A leucine on one helix of the target, a DsrE/DsrF-like family protein from the Terrabacteria group, lay against three side chains of the starting antibody Fv. The site extended from this helix across neighbouring strands and loops. All structures and binding outcomes described here were computational predictions, and none was measured.

Target sequence: MAKIAFWITAGPDQPLKALSGLRLAQRLRTTRDQKDVQVYLFGPGVGLTTDSNPQIQEVLKDLREAAVPVHACPANVKQLGLDEAAVLATGVALRPAGEVLLELVDQGYQVVGV

Starting design: VH: QVQLQESGPGLVKPSETLSLTCTVSGGSISNLAYAWGWIRQPPGKGLEWIGSIFPKGFAFYNPSLKSRVTISVDTSKNQFSLKMNSMTAADTAVYYCARLDYAKVDEEEGTVVWYFAYWGQGTLVTVSS VL: QSALTQPPSVSGAPGQRVAISCTGSSADFGASNYIHWYQQLPRTAPKLLIYGNSKRASGVPDRFSGSQSGTSASLVITGLQPEDEADYFCQSWNQNNHATVFGTGTKVTVL

Binder residues are labelled HC (heavy chain) or LC (light chain) and numbered sequentially along each chain; unlabelled residues belong to the target. The leucine, Leu88, met HC Tyr102, HC Val112 and HC Trp114 of CDR-H3, while HC Lys104 formed a salt bridge with Glu84. CDR-L3 reached His71 and Arg95 on the strands.

## Mutant 1: HC 32 and 58

HC p.Leu32Arg and HC p.Phe58Met replaced a CDR-H1 leucine resting on Ala85, Ala86 and Ala89 and a CDR-H2 phenylalanine lying against Arg64 and Thr90. With both engineered in, the target was predicted to find the binder a far looser partner. No reliable pose emerged. A long, charged arginine may have suited the alanine patch poorly, but neither mutation was tested alone.

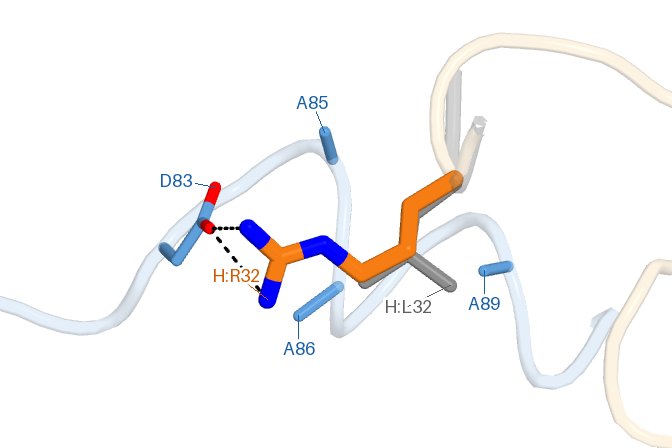
HC p.Leu32Arg beside Asp83, Ala85, Ala86 and Ala89, with the old side chain gray, the new one orange and target residues blue. The close-ups each come from a single predicted structure, whose polar contacts are dashed; the description keeps to bonds found in a majority of the models.

## Mutant 2: HC 32 and 110

HC p.Leu32Ala shortened the same leucine, and HC p.Gly110Ala added a methyl group where CDR-H3 grazed Pro74 and Leu94. All told, this mutant was computed to bind much more weakly. Its placement on the target was uncertain. Lost packing or the loss of glycine's backbone freedom could have been responsible.

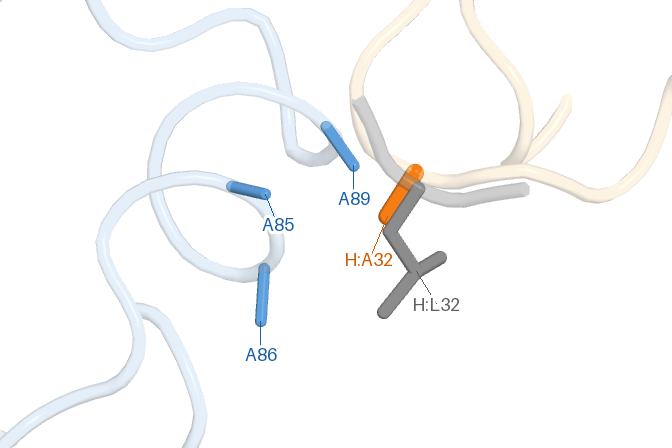
HC p.Leu32Ala beside Ala85, Ala86 and Ala89.

## Mutant 3: HC 54, 102 and 110

HC p.Phe54Thr removed a ring from Ala89 and Gly91, HC p.Tyr102Leu removed another from Leu88, and HC p.Gly110Lys replaced the glycine near Pro74 and Leu94. Next to the starting design, predicted binding was far worse. The model settled on no convincing complex, leaving the loss of two aromatic contacts as one plausible explanation.

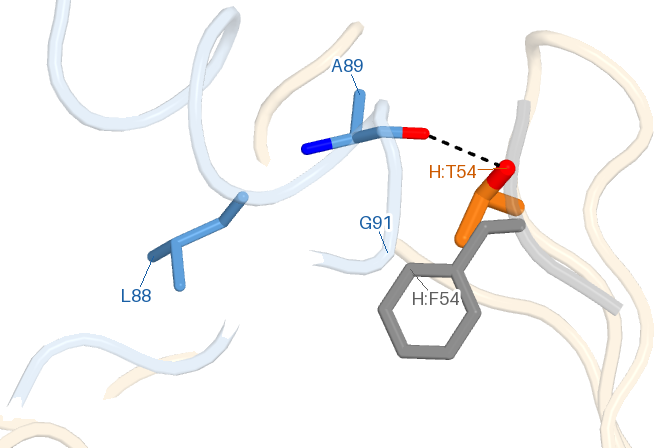
HC p.Phe54Thr beside Leu88, Ala89 and Gly91.

## Mutant 4: HC 33 and 102, LC 95

HC p.Ala33Leu enlarged a residue that brushed Ala85, HC p.Tyr102Leu again altered a partner of Leu88, and LC p.Gln95Gly removed a side chain that lay against Arg95 and hydrogen-bonded to it. These mutations were expected to give the target a much looser partner. No dependable pose was obtained, although stripping contacts from both helix and strand could account for the result.

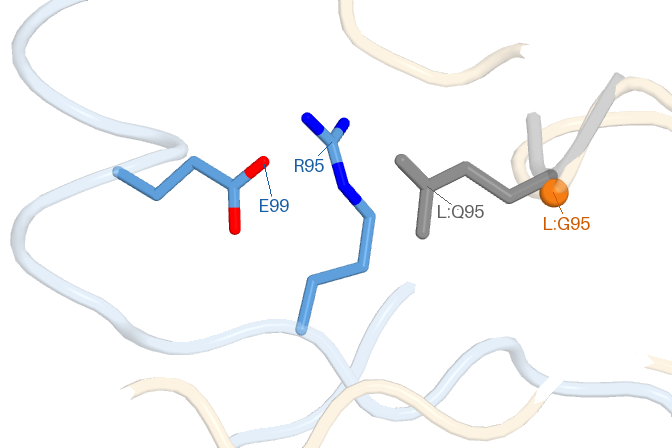
LC p.Gln95Gly near Arg95 and Glu99, with the mutant superimposed on the earlier design's pose.

## Mutant 5: LC 96

LC p.Asn96Ser shortened a CDR-L3 residue that touched Pro69 and His71 and hydrogen-bonded to the histidine. Overall, the mutant was predicted to bind more strongly, and it became the best design so far. Serine preserved all these contacts, so they did not explain the gain; a small hydroxyl side chain may simply have fitted more easily than an amide.

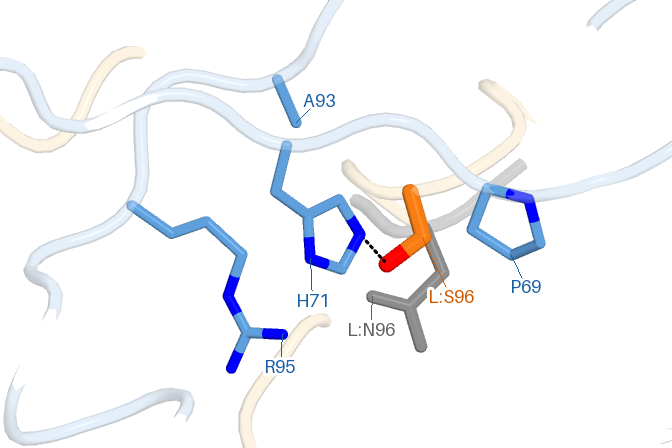
LC p.Asn96Ser beside Pro69, His71, Ala93 and Arg95.

## Mutant 6: LC 28

LC p.Asp28Lys reversed the charge of a CDR-L1 residue with no stable target contact. Compared with the best design so far, modelled binding was better, and the mutation was carried forward. The lysine also stayed clear of the target, while HC Lys56 left Thr90 and LC Gln95 lost its hydrogen bond to Arg95. Contacts thus offered no explanation, although longer-range attraction to Glu99 and Glu103 was conceivable.

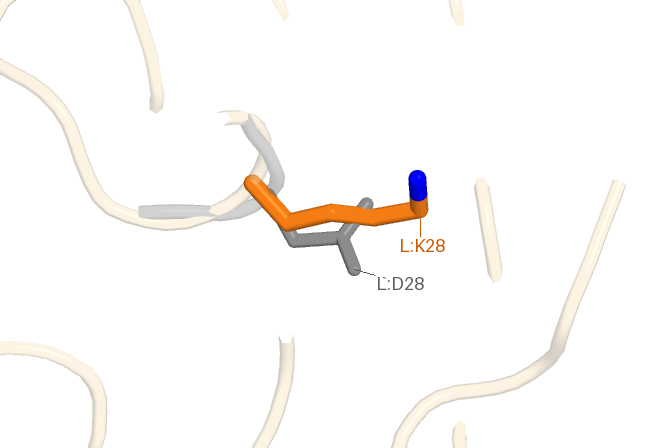
LC p.Asp28Lys, with no target residue near enough to be drawn.

## Mutant 7: HC 102

HC p.Tyr102Ala removed the ring that rested on Leu88. With alanine engineered in, the target was predicted to find the binder a looser partner. The methyl group scarcely reached Leu88, and a new contact between HC Lys56 and Ala89 evidently did not compensate. This single mutation suggested that covering the leucine's nonpolar surface mattered.

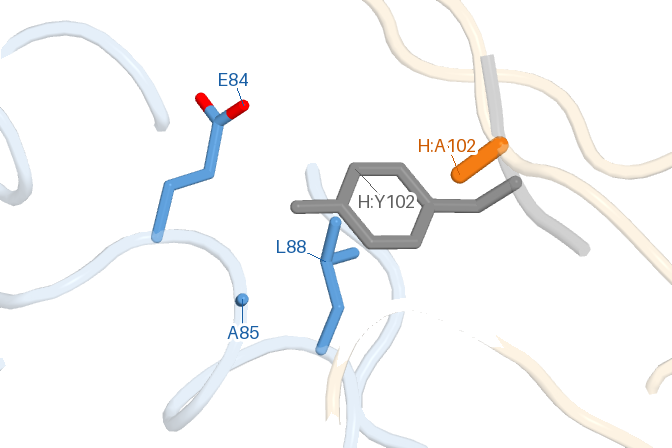
HC p.Tyr102Ala beside Glu84, Ala85 and Leu88.

## Mutant 8: HC 58, LC 95 and 97

HC p.Phe58Ile replaced a ring then touching Lys61, Arg64 and Thr90. It was joined by LC p.Gln95Ile, at the residue lying on Arg95, and LC p.Asn97Phe, at one without a lasting contact. Taken together, they gave stronger computed binding, and all three were retained.

HC Ile58 kept Arg64 and Thr90, LC Ile95 reached Ala93 as well as Arg95, and LC Phe97 settled against Pro69. HC Val112 also gained a backbone-to-backbone hydrogen bond with Leu94. Wider nonpolar contact probably helped, since aromatic rings pack well on proline and the arginine stem is hydrophobic, but no mutation could be credited individually.

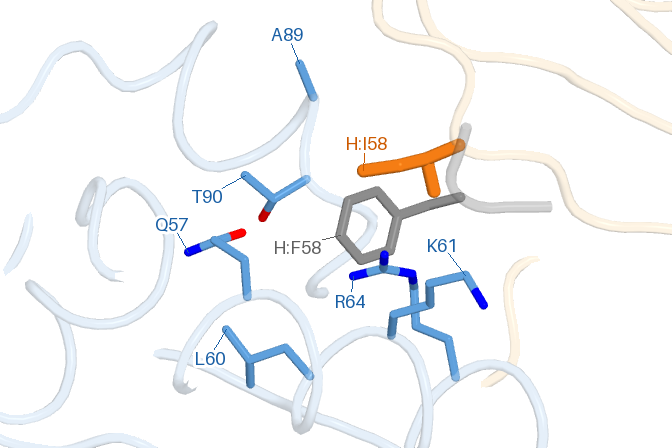
HC p.Phe58Ile among Gln57, Leu60, Lys61, Arg64, Ala89 and Thr90.

## Mutant 9: HC 58, LC 96

HC p.Ile58Phe and LC p.Ser96Asn restored two original residues, replacing the isoleucine on Arg64 and Thr90 and the serine bonded to His71. Next to the best design so far, the mutant was expected to bind worse. The phenylalanine regained Lys61 and the asparagine bonded to both His71 and Arg95, while LC Ser32 lost a hydrogen bond to Arg95. The outcome agreed with the earlier preference for serine but left the contribution of HC 58 unresolved.

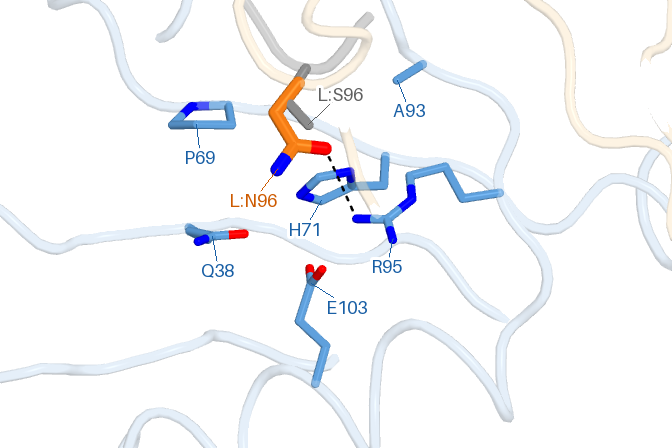
LC p.Ser96Asn among Gln38, Pro69, His71, Ala93, Arg95 and Glu103.

## Mutant 10: HC 32

HC p.Leu32Asn put a polar residue of similar size in place of the leucine on Ala85, Ala86 and Ala89. The target was predicted to find this an essentially unchanged partner, and the mutation was not kept. Asparagine covered the same alanines, suggesting that this position did not require a hydrophobic side chain.

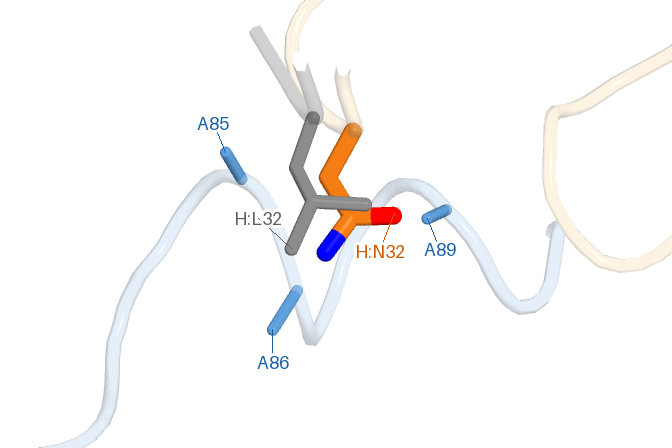
HC p.Leu32Asn beside Ala85, Ala86 and Ala89.

## Mutant 11: HC 54

HC p.Phe54Tyr added a hydroxyl to the ring resting on Ala89. All told, the mutant bound no differently in the model, and phenylalanine stayed. Tyrosine only skimmed Leu88 and Ala89, while LC His98 gained hydrogen bonds to Arg64 and the Gly91 backbone. These shifts may have offset one another.

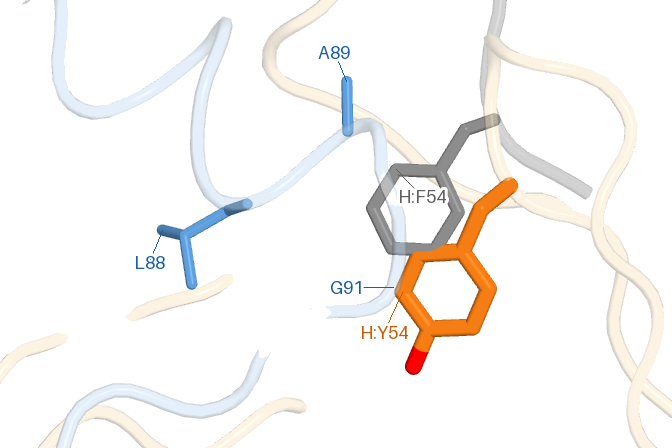
HC p.Phe54Tyr beside Leu88, Ala89 and Gly91.

## Mutant 12: HC 32 and 33

HC p.Leu32Tyr and HC p.Ala33His enlarged the leucine on the alanine patch and its neighbour at the edge of Ala85. Predicted binding was about equal to that of the best design so far, which was retained. The tyrosine hydrogen-bonded to Asp83 but gave up Ala89, and the histidine lay against Ala85. HC Trp114 lost Leu88, possibly cancelling any benefit.

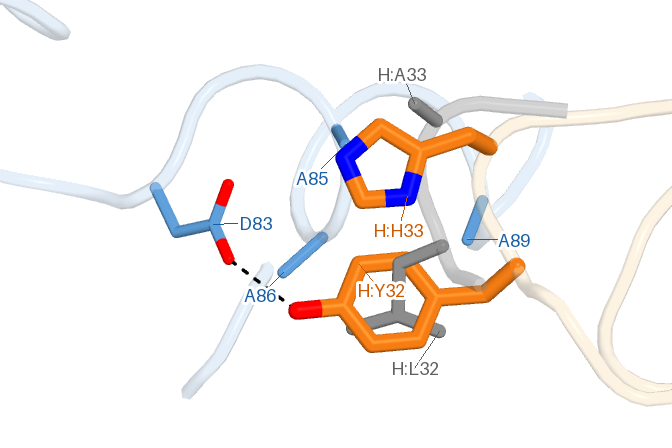
HC p.Leu32Tyr and HC p.Ala33His beside Asp83, Ala85, Ala86 and Ala89.

## Mutant 13: HC 58 and 102

HC p.Ile58Gln altered the residue on Arg64 and Thr90, and HC p.Tyr102Leu the ring then covering Ala85 and Leu88. With this pair engineered in, the target was expected to find a far looser partner. Glutamine kept both contacts, but the leucine hardly reached Leu88, HC Trp114 left it, and the backbone bond from HC Val112 to Leu94 disappeared. As with the alanine mutant, losing the tyrosine was a likely cause, although the glutamine may have contributed.

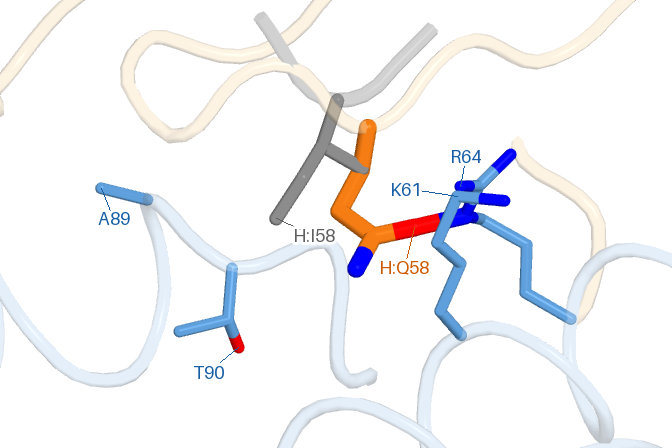
HC p.Ile58Gln beside Lys61, Arg64, Ala89 and Thr90.

## Mutant 14: HC 55, LC 98

HC p.Pro55Ala in CDR-H2 and LC p.His98Phe in CDR-L3 changed two residues that by then had no persistent target contact. Overall, the mutant was computed to bind more strongly, and both mutations were adopted. The alanine made no stable contact and the phenylalanine only grazed Arg64, but LC Ser96 gained a backbone hydrogen bond to Arg64 and a hydrogen bond to Arg95. The benefit was therefore perhaps indirect, through the seating of the loops.

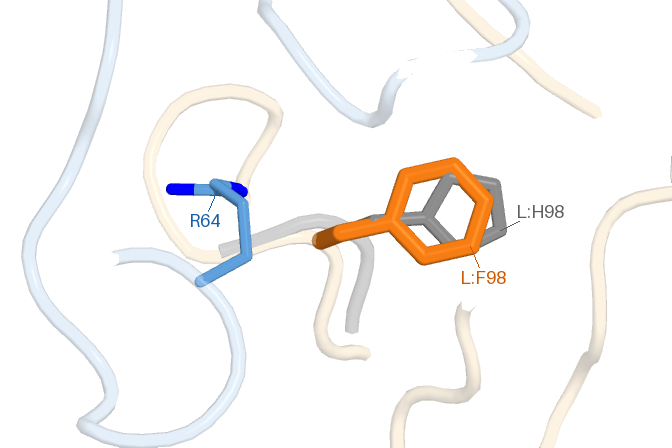
LC p.His98Phe beside Arg64.

## Mutant 15: HC 112, LC 31 and 32

HC p.Val112Phe enlarged the valine that touched Leu88 and Leu94 and paired with the Leu94 backbone. LC p.Ala31Gln and LC p.Ser32Tyr enlarged two residues lightly contacting Arg95 and Glu103, the alanine also brushing Glu99. Next to the best design so far, predicted binding was far worse.

The tyrosine packed on Arg95 and bonded to Glu103, and the glutamine skimmed Glu103 and Gln107. The phenylalanine reached Glu84 as well as both leucines, but the backbone pairing was lost, as were the HC Lys104 salt bridge and an HC Tyr102 hydrogen bond to Glu84. Added bulk may have displaced CDR-H3, although the three mutations were not separated.

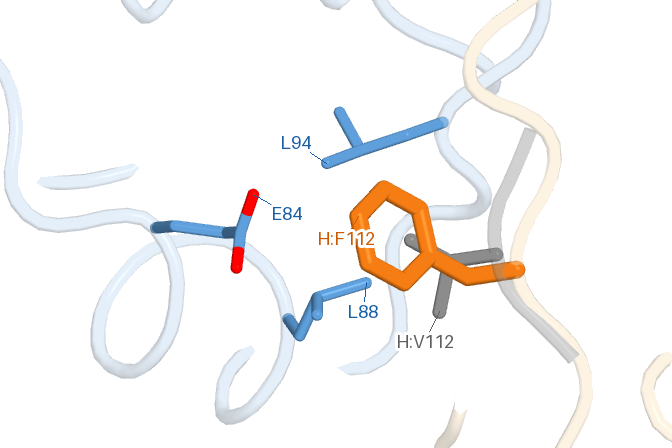
HC p.Val112Phe beside Glu84, Leu88 and Leu94.

## Mutant 16: LC 97

LC p.Phe97Tyr added a hydroxyl to the ring lying on Pro69. In the prediction, the target found this a practically unchanged partner, and phenylalanine was kept. Tyrosine made the same contact, suggesting that the hydroxyl added little to the ring.

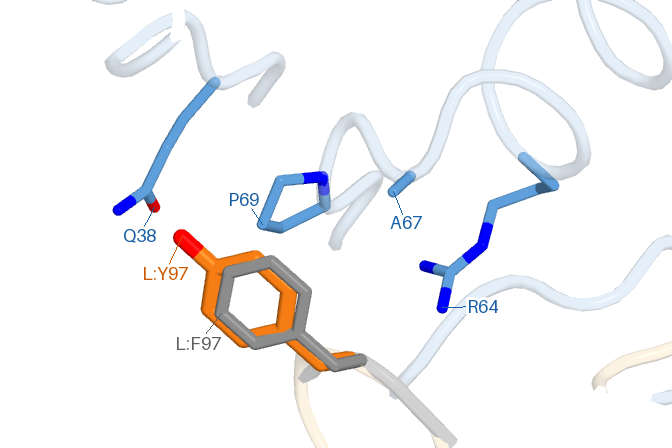
LC p.Phe97Tyr among Gln38, Arg64, Ala67 and Pro69.

## What the target favored

The best design overall was mutant 14, which had a confidently modelled interface and was predicted to bind far better than the start. It carried HC p.Pro55Ala and p.Phe58Ile, with LC p.Asp28Lys, p.Gln95Ile, p.Asn96Ser, p.Asn97Phe and p.His98Phe.

Final design: VH: QVQLQESGPGLVKPSETLSLTCTVSGGSISNLAYAWGWIRQPPGKGLEWIGSIFAKGIAFYNPSLKSRVTISVDTSKNQFSLKMNSMTAADTAVYYCARLDYAKVDEEEGTVVWYFAYWGQGTLVTVSS VL: QSALTQPPSVSGAPGQRVAISCTGSSAKFGASNYIHWYQQLPRTAPKLLIYGNSKRASGVPDRFSGSQSGTSASLVITGLQPEDEADYFCQSWNISFFATVFGTGTKVTVL

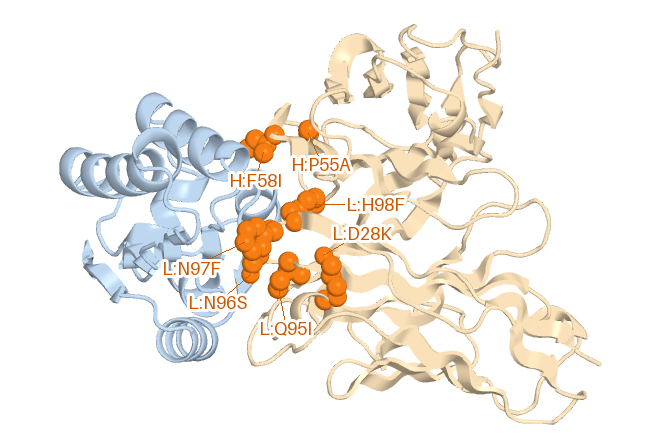
The final complex, with the target pale blue, the binder pale orange and side chains that differ from the start shown as orange spheres.

The predictions favored a CDR-H3 that enclosed Leu88 with tyrosine at HC 102, a compact valine at HC 112 and tryptophan at HC 114, while HC Lys104 paired with Glu84 and the backbone bonded to Leu94. In CDR-L3 they favored a small hydrogen-bonding serine at LC 96 facing His71 and, on evidence from combined mutations, isoleucine at LC 95 on Arg95 and an aromatic ring at LC 97 on Pro69. HC Ile58 beside Thr90, HC Ala55 and LC Phe98 were likewise supported only in combination, whereas LC Lys28 helped alone without touching the target. HC 32 tolerated asparagine, and HC 54 either phenylalanine or tyrosine.

The changes to avoid, by these predictions, were shrinking HC Tyr102 and restoring asparagine at LC 96. Replacing HC Gly110 or enlarging HC Val112 also appeared risky, although both were tried only alongside other mutations. New contacts at the rim did not improve predicted binding when the hold on Glu84, Leu88 or Leu94 was weakened.